User: Which surface of the target does this minibinder cover? The target is the UPF0122 protein EII17_02085 from Eubacteriales, or possibly one domain of it.

Target: MEDFVRKSLLFDFYGELLTERQREVYRKYHAEDLSLGEIAEEYQVSRQAIYDLLKRCDKQLENYEQRLQLLSRFAAQKEKILQIRRLAEMQHSPEMTAIFKLTSEILDEL

Starting binder: SVEELKKMFYGFSEGVEKKGKALASAGLKKEAERFVRASRVKFKKMMKKYIFYFPNPKDTHDISEFFDRVVAEIREIIAAN

Here is the predicted structure of the unmutated complex.
């Protein structure tokens, strides 16, 4: 999994456990593509202070995942649903067409 | 299918390459950088949406590497002008 995707998913699962400032800075950098300099100017701090904050957030999000495994469980469930859909696609019966549709609906909700 | 998703990602990256290089070569530096930033944001959203549809991690790595090279080339033109 690409590193930037992992960070975005961890933020979805655990971002509310961060402080409000941590969430704001993390979102600005990772989701909105603001530079360290742009964020540092907005918050009236050094670029190093923003970098250190982001690295601390990375460690905290990974620590939550290490304990709770919410992303890992989500990924495993999604992979199984995708495998079921691929198997249903290999056959052309009303039952397999229904399985394909149901799994597609589940995937759209995730 | 994986092949359709690859086509979508490479097509997106090639569209960014064409427009981004046109803006940068025309000397529209601020517009080119704004376009690159918006394109990177959209690329990240697309990859997050479809990451699990790629059973082979090499495919998403190659797609991301290609896009990163496109961005770097546009920024090189911006810096040269």
């Amino acid at each position: 999994m690409e590193d930037f995707v992992r960070k975005s998913l961890l933020f979805d699962f655990y971002g509310e456990l961060l402080t409000e400032r941590q969430r704001e800075v993390y979102r600005k950098y990772h989701a909105e593509d603001l530079s360290l300099g742009e964020i540092a100017e907005e918050y009236q701090v050094s670029r190093q202070a923003i970098y250190d904050l982001l690295k601390r957030c990375d460690k905290q999000l990974e620590n939550y995942e290490q304990r709770l495994q919410l992303l890992s469980r989500f990924a495993a469930q999604k992979e199984k649903i995708l495998q079921i859909r691929r198997l249903a696609e290999m056959q052309h019966s009303p039952e397999m067409t229904a399985i394909f549709k149901l799994t597609s609906e589940i995937l759209d909700e995730l | 299918s994986v092949e359709e998703l690859k086509k979508m990602f490479y097509g997106f990256s090639e569209g960014v390459e064409k427009k981004g290089k046109a803006l940068a070569s025309a000397g529209l530096k601020k517009e080119a950088e704004r376009f690159v930033r918006a394109s990177r944001v959209k690329f990240k959203k697309m990859m997050k949406k479809y990451i699990f549809y790629f059973p082979n991690p090499k495919d998403t790595h190659d797609i991301s590497e290609f896009f990163d090279r496109v961005v770097a080339e546009i920024r090189e033109i911006i810096a040269a002008n």

Expert: It covers a mostly helical surface. The target's Met1, Phe4, Val5, Leu9, Phe74, Ala75 and Leu82 provide hydrophobic ground, while its Glu2, Asp12, Glu32, Asp33 and Glu38 supply negative charge. The binder lays its second helix across this surface, and its third helix reaches target Glu2. All structures and effects described here are computed, not measured in experiments.

User: What does the first step, K44M+K48R+F52Q, do to the binder?

Expert: It ranks far worse than the start, which remains the running best. Originally, binder Lys44 and Lys48 form salt bridges with target Asp33 and Asp12 respectively, and binder Phe52 nestles among target Met1, Leu9, Phe74, Ala75 and Lys78. The variant cannot be placed reliably on the target. Losing a charge and an aromatic ring may explain that, but the substitutions cannot be judged separately.

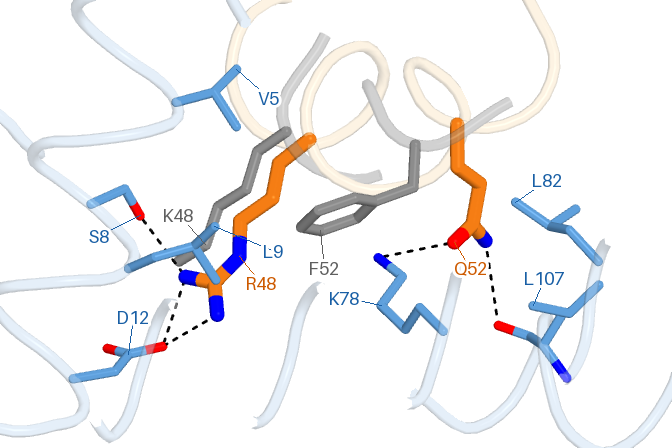
F52Q and K48R, with old side chains in gray, new ones in orange and target residues, including Leu9, Asp12 and Lys78, in blue. These views use one predicted model apiece and draw its polar contacts as dashes; a bond that most other predictions lack is treated as absent in the text.

User: What about R37P+K48L+F52Y?

Expert: This is predicted to diminish binding greatly, and no dependable bound arrangement emerges. Binder Arg37 had paired with target Glu38 and hydrogen-bonded to the backbone of target Asp33. Proline can do neither and may distort the second helix. Leucine at 48 cannot form a salt bridge, and tyrosine at 52 brings a hydroxyl to a largely nonpolar site, so any of these could contribute.

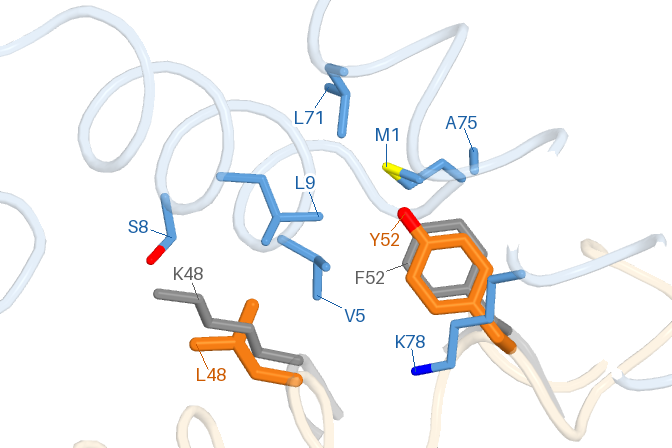
F52Y and K48L beside target Met1, Ser8, Leu9, Ala75 and Lys78.

User: How does K30L fare?

Expert: It outperforms the start in silico and becomes the running best. Position 30 lies in the binder's second helix, and neither lysine nor leucine keeps contact with the target there, so contacts do not explain the gain. Leucine favors helices and might steady the binder's fold.

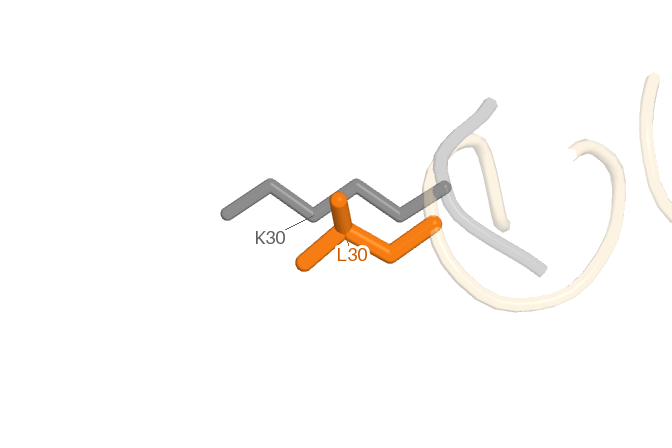
K30L on the binder, with no target residue near enough to draw.

User: With Leu30 in place, what happens with F43H+K44P+T60I?

Expert: The design ranks far worse and is dropped. In the running best, binder Phe43 and Lys44 rest against target Phe4, with the lysine also bonding to target Asp33 and the backbone of target His30. Binder Thr60 only grazes target Glu2. The variant has no trustworthy placement. A mid-helix proline is a plausible cause, since it removes the lysine's interactions and interrupts backbone hydrogen bonding, but it is not tested alone.

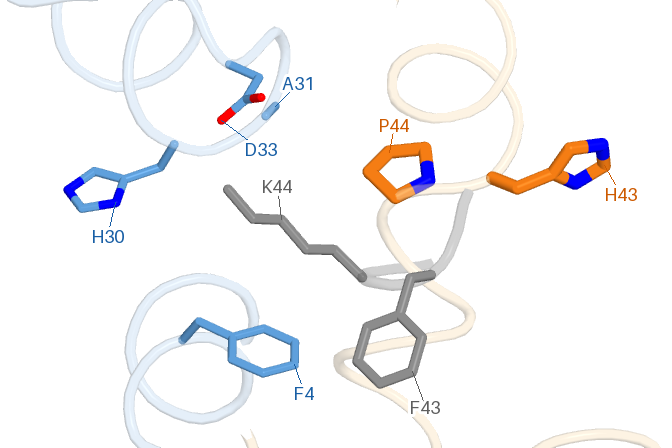
K44P and F43H, overlaid on the earlier design's pose, with target Phe4, His30, Ala31 and Asp33.

User: And M47I+T60V+R75K?

Expert: That step underperforms the running best in silico. Binder Met47 reaches target Phe4 and Val5, whereas the shorter, branched isoleucine reaches only Phe4. Binder Val60 packs against target Glu2, and position 75 stays off the interface.

Other contacts shift too. Binder Ile51 gains target Met1 and Glu2, but binder Phe43 leaves target Phe4, binder Arg37 stops packing against target Asp33, and binder Lys44 loses its bond to target His30. This suggests that the second helix sits less snugly.

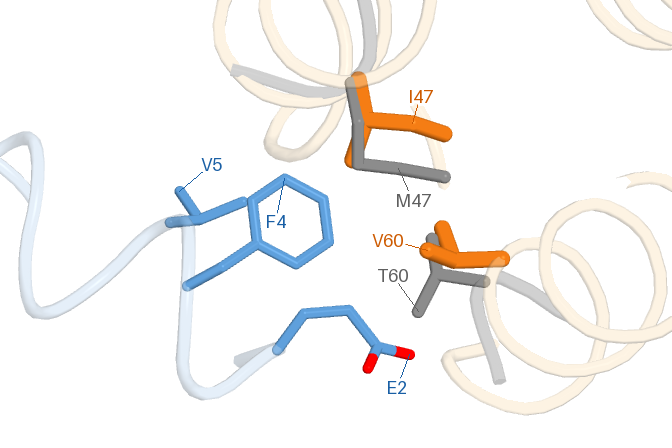
M47I and T60V near target Glu2, Phe4 and Val5.

User: What comes of L30K+D62N+F67H?

Expert: It is predicted to be deleterious, so Leu30 stays. None of these binder positions holds a target contact before or after. Undoing the earlier K30L gain probably contributes, and replacing Phe67 with the more polar histidine might disturb packing around the third helix.

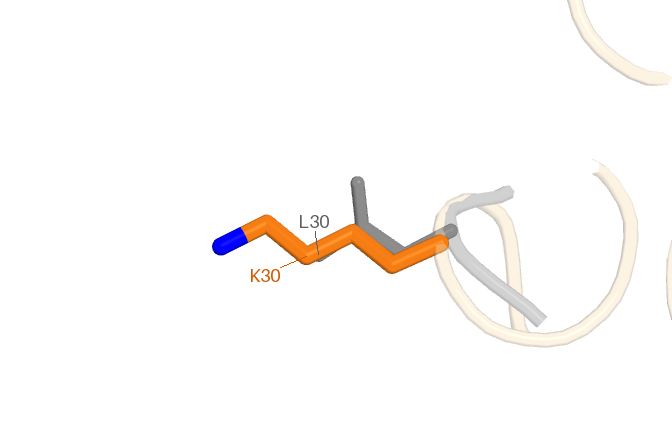
L30K on the binder, with no target residue within drawing range.

User: How about R37K+F52L+T60K?

Expert: It underperforms heavily in silico, and its position on the target is uncertain. Lysine keeps the charge of binder Arg37 but has less reach and fewer hydrogen-bond donors for target Asp33 and Glu38. Leucine keeps the hydrophobicity of binder Phe52 without its broad ring. Either change could matter, as could replacing binder Thr60, which lightly touched target Glu2.

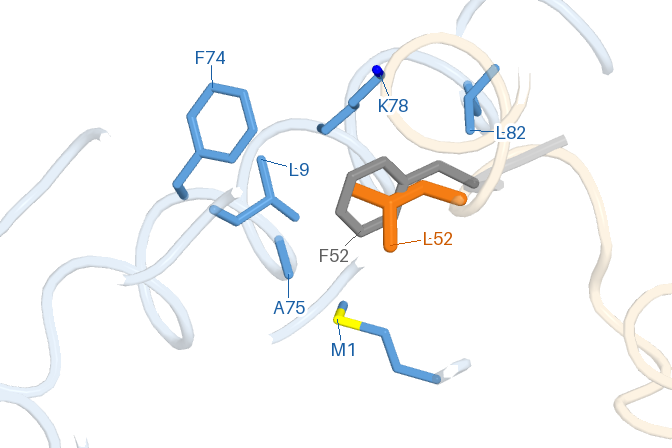
F52L among target Met1, Leu9, Phe74, Ala75, Lys78 and Leu82.

User: What does G11S+T60S+S64V do?

Expert: It is predicted to be about neutral and is not carried forward. Binder position 11, in the first helix, stays out of contact, and Ser60 brushes target Glu2 much as threonine did. Binder Val64 packs against target Glu2 and Phe4, which serine only skimmed. Closer contact at this edge brings no evident net gain in this combination.

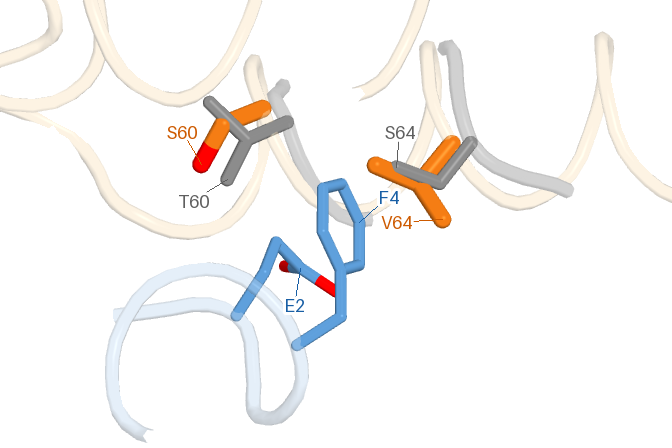
S64V and T60S next to target Glu2 and Phe4.

User: And R37K+R40D+K48W?

Expert: Predicted binding is sharply diminished, with no convincing complex. Binder Arg40 had formed a salt bridge with target Asp33, which an aspartate would be expected to repel. Tryptophan at 48 puts a bulky, uncharged ring where lysine bonded to target Ser8 and Asp12. Neither effect can be separated from that of shortening binder Arg37.

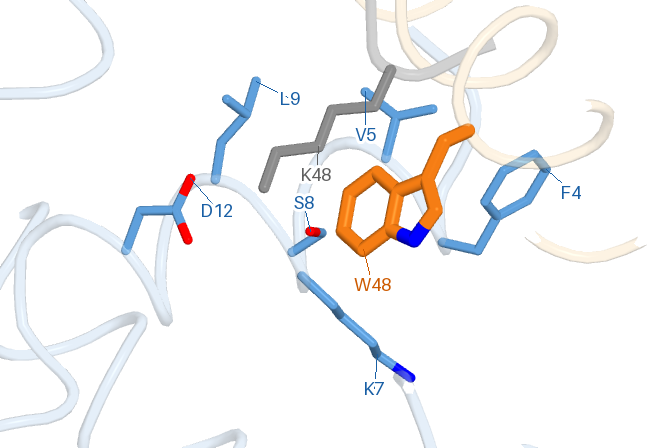
K48W, superimposed on the earlier design's pose, with target Val5, Ser8, Leu9 and Asp12.

User: What is the result of K48R+Y53F+K58E?

Expert: It ranks far worse than the running best. Binder Arg48 keeps the salt bridge to target Asp12 and the hydrogen bond to target Ser8, even adding one to that serine's backbone, but it no longer rests on target Val5. Binder Phe53 touches target Leu82 as tyrosine did, and position 58 makes no lasting contact either way. These modest differences do not readily explain such a large drop.

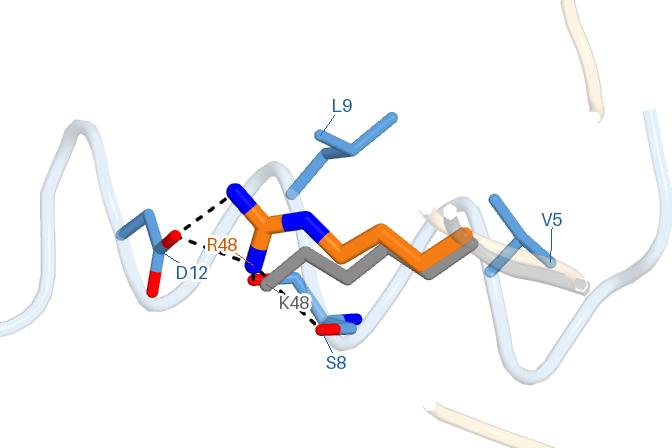
K48R facing target Val5, Ser8, Leu9 and Asp12.

User: What does F52M do by itself?

Expert: It is predicted to be strongly deleterious. Methionine retains target Ala75 and Lys78 but loses Met1, Leu9 and Phe74, and new contacts from binder Ile51 to target Met1 and Glu2 do not compensate. The phenyl ring seems to span the target's N-terminal region and a later helix in a way that a slim, flexible chain does not.

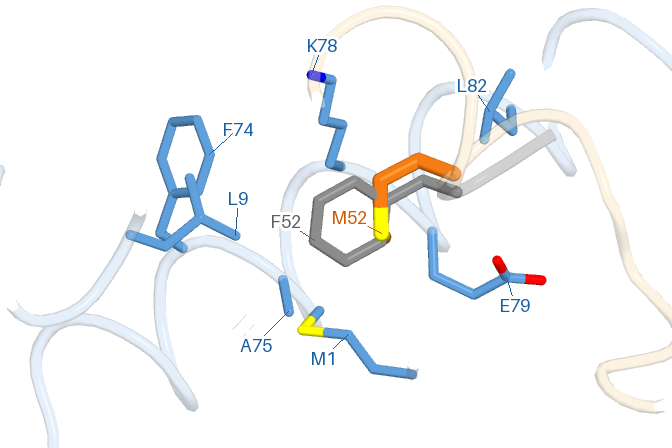
F52M with target Met1, Leu9, Phe74, Ala75 and Lys78.

User: And K48Q alone?

Expert: This substitution underperforms by a wide margin in silico. Glutamine still hydrogen-bonds to target Ser8 and touches target Leu9, but it loses target Val5 and exchanges the Asp12 salt bridge for a hydrogen bond. Lysine probably suits the site because it combines a long nonpolar stem with a charged tip. Charge alone may not suffice, since the arginine variants also fare badly, though both carry other substitutions.

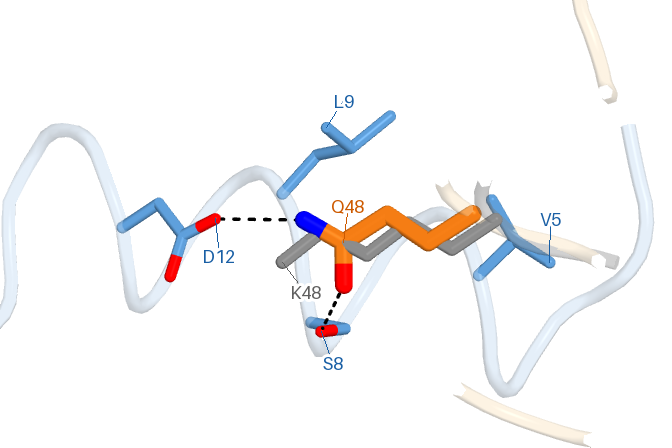
K48Q alongside target Val5, Ser8, Leu9 and Asp12.

User: How does F52I compare with the running best?

Expert: It ranks far worse. Isoleucine contacts target Lys78 and Leu82, giving up Met1, Leu9, Phe74 and Ala75, while binder Ile51 again picks up target Met1 and Glu2. Together with the methionine result, this suggests that position 52 depends on phenylalanine's size and flat shape as well as its hydrophobicity.

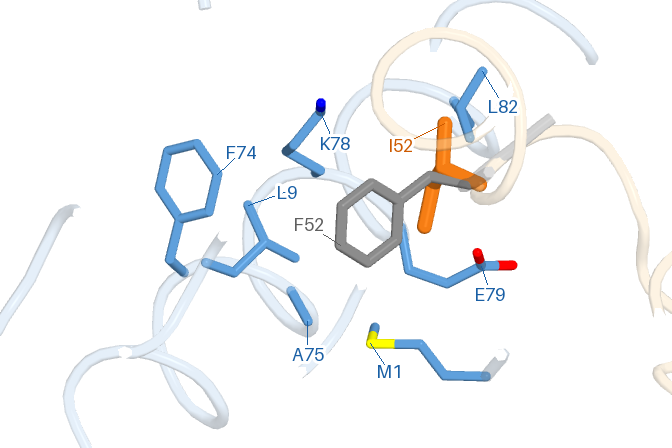
F52I near target Leu9, Phe74, Ala75, Lys78 and Leu82.

User: What about K42E+D62N+F66Y?

Expert: This step is predicted to boost binding, and its substitutions join Leu30 in the running best. Position 42 is in the binder's second helix, and 62 and 66 are in its third. None engages the target steadily before or after, so the contacts offer no explanation. An effect on the binder's own fold is possible, but no single substitution can take the credit.

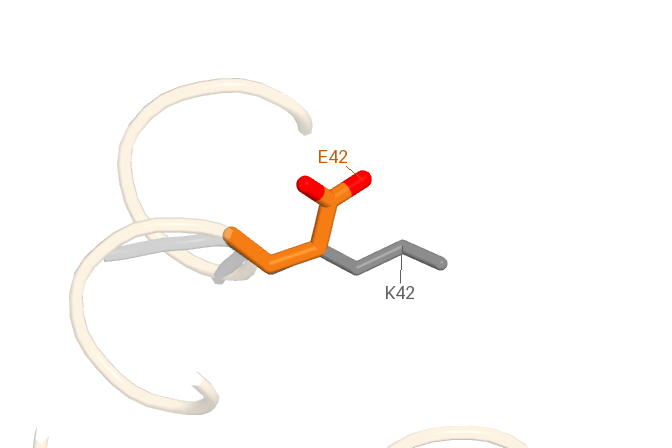
K42E on the binder, with no target residue close enough to appear.

User: What happens with E17R+L28K+E33K?

Expert: It ranks better and becomes the running best. These binder positions lie in the first helix, a loop and the second helix respectively, and neither old nor new side chains hold a target contact. Each substitution makes the binder more positive, which might suit the target's acidic patch at a distance. That is only a guess, especially as the gains with K30L and the K42E combination involve removing positive charge.

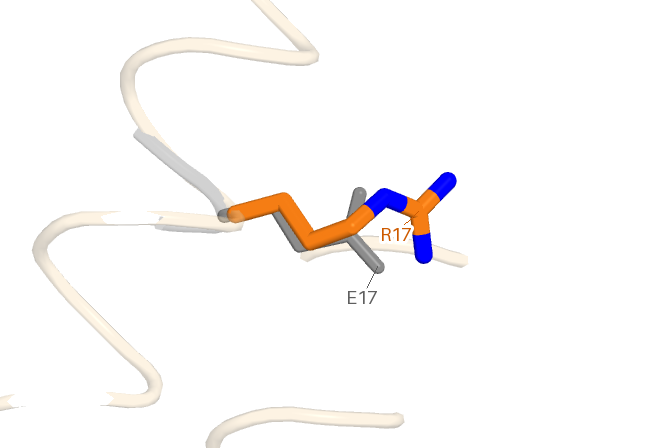
E17R on the binder, too far from the target for any of its residues to be drawn.

User: And R40Y+V41N+K48Q?

Expert: The combination is predicted to be highly deleterious, and it yields no reliable bound structure. It removes the charges that binder Arg40 and Lys48 present to target Asp33 and Asp12. It also replaces binder Val41, which leans on target Glu32, with a polar residue less suited to helices. K48Q is already damaging alone, so the others' share is unclear.

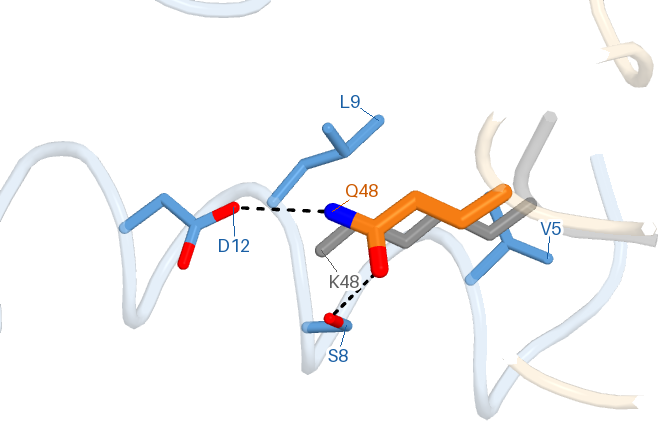
K48Q shown with target Val5, Ser8, Leu9 and Asp12.

User: Which design is best overall, and what does this target want from a binder?

Expert: The best carries E17R+L28K+K30L+E33K+K42E+D62N+F66Y. It ranks far better than the start and has a confidently predicted interface.

Final binder: SVEELKKMFYGFSEGVRKKGKALASAGKKLEAKRFVRASRVEFKKMMKKYIFYFPNPKDTHNISEYFDRVVAEIREIIAAN

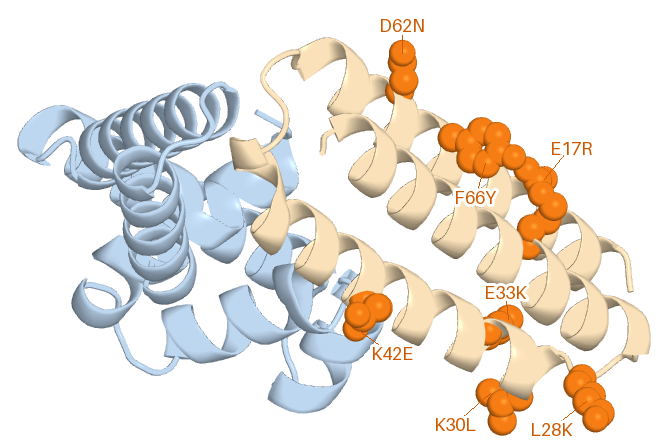
The whole final complex, with the target in pale blue, the binder in pale orange and side chains that differ from the start as orange spheres.

The predictions favor keeping the contact face of the binder's second helix intact, as every retained substitution lies outside the steady contacts. The clearest preferences are for phenylalanine at 52, spanning target Met1, Leu9, Phe74, Ala75 and Lys78, and for lysine at 48, lying along target Val5 and Leu9 while bonding to Ser8 and Asp12.

On the weaker evidence of combined substitutions, they also favor the binder's positive Arg37, Arg40 and Lys44 around target Asp33 and Glu38, and its hydrophobic Phe43 and Met47 over the target's Phe4 and Val5 patch. Binder Val41, Ile51, Tyr53, Thr60 and His61 complete the interface. The predictions argue against replacing the ring at 52 with an aliphatic chain, neutralizing or reversing the charges that form salt bridges, and putting proline in the contact helix.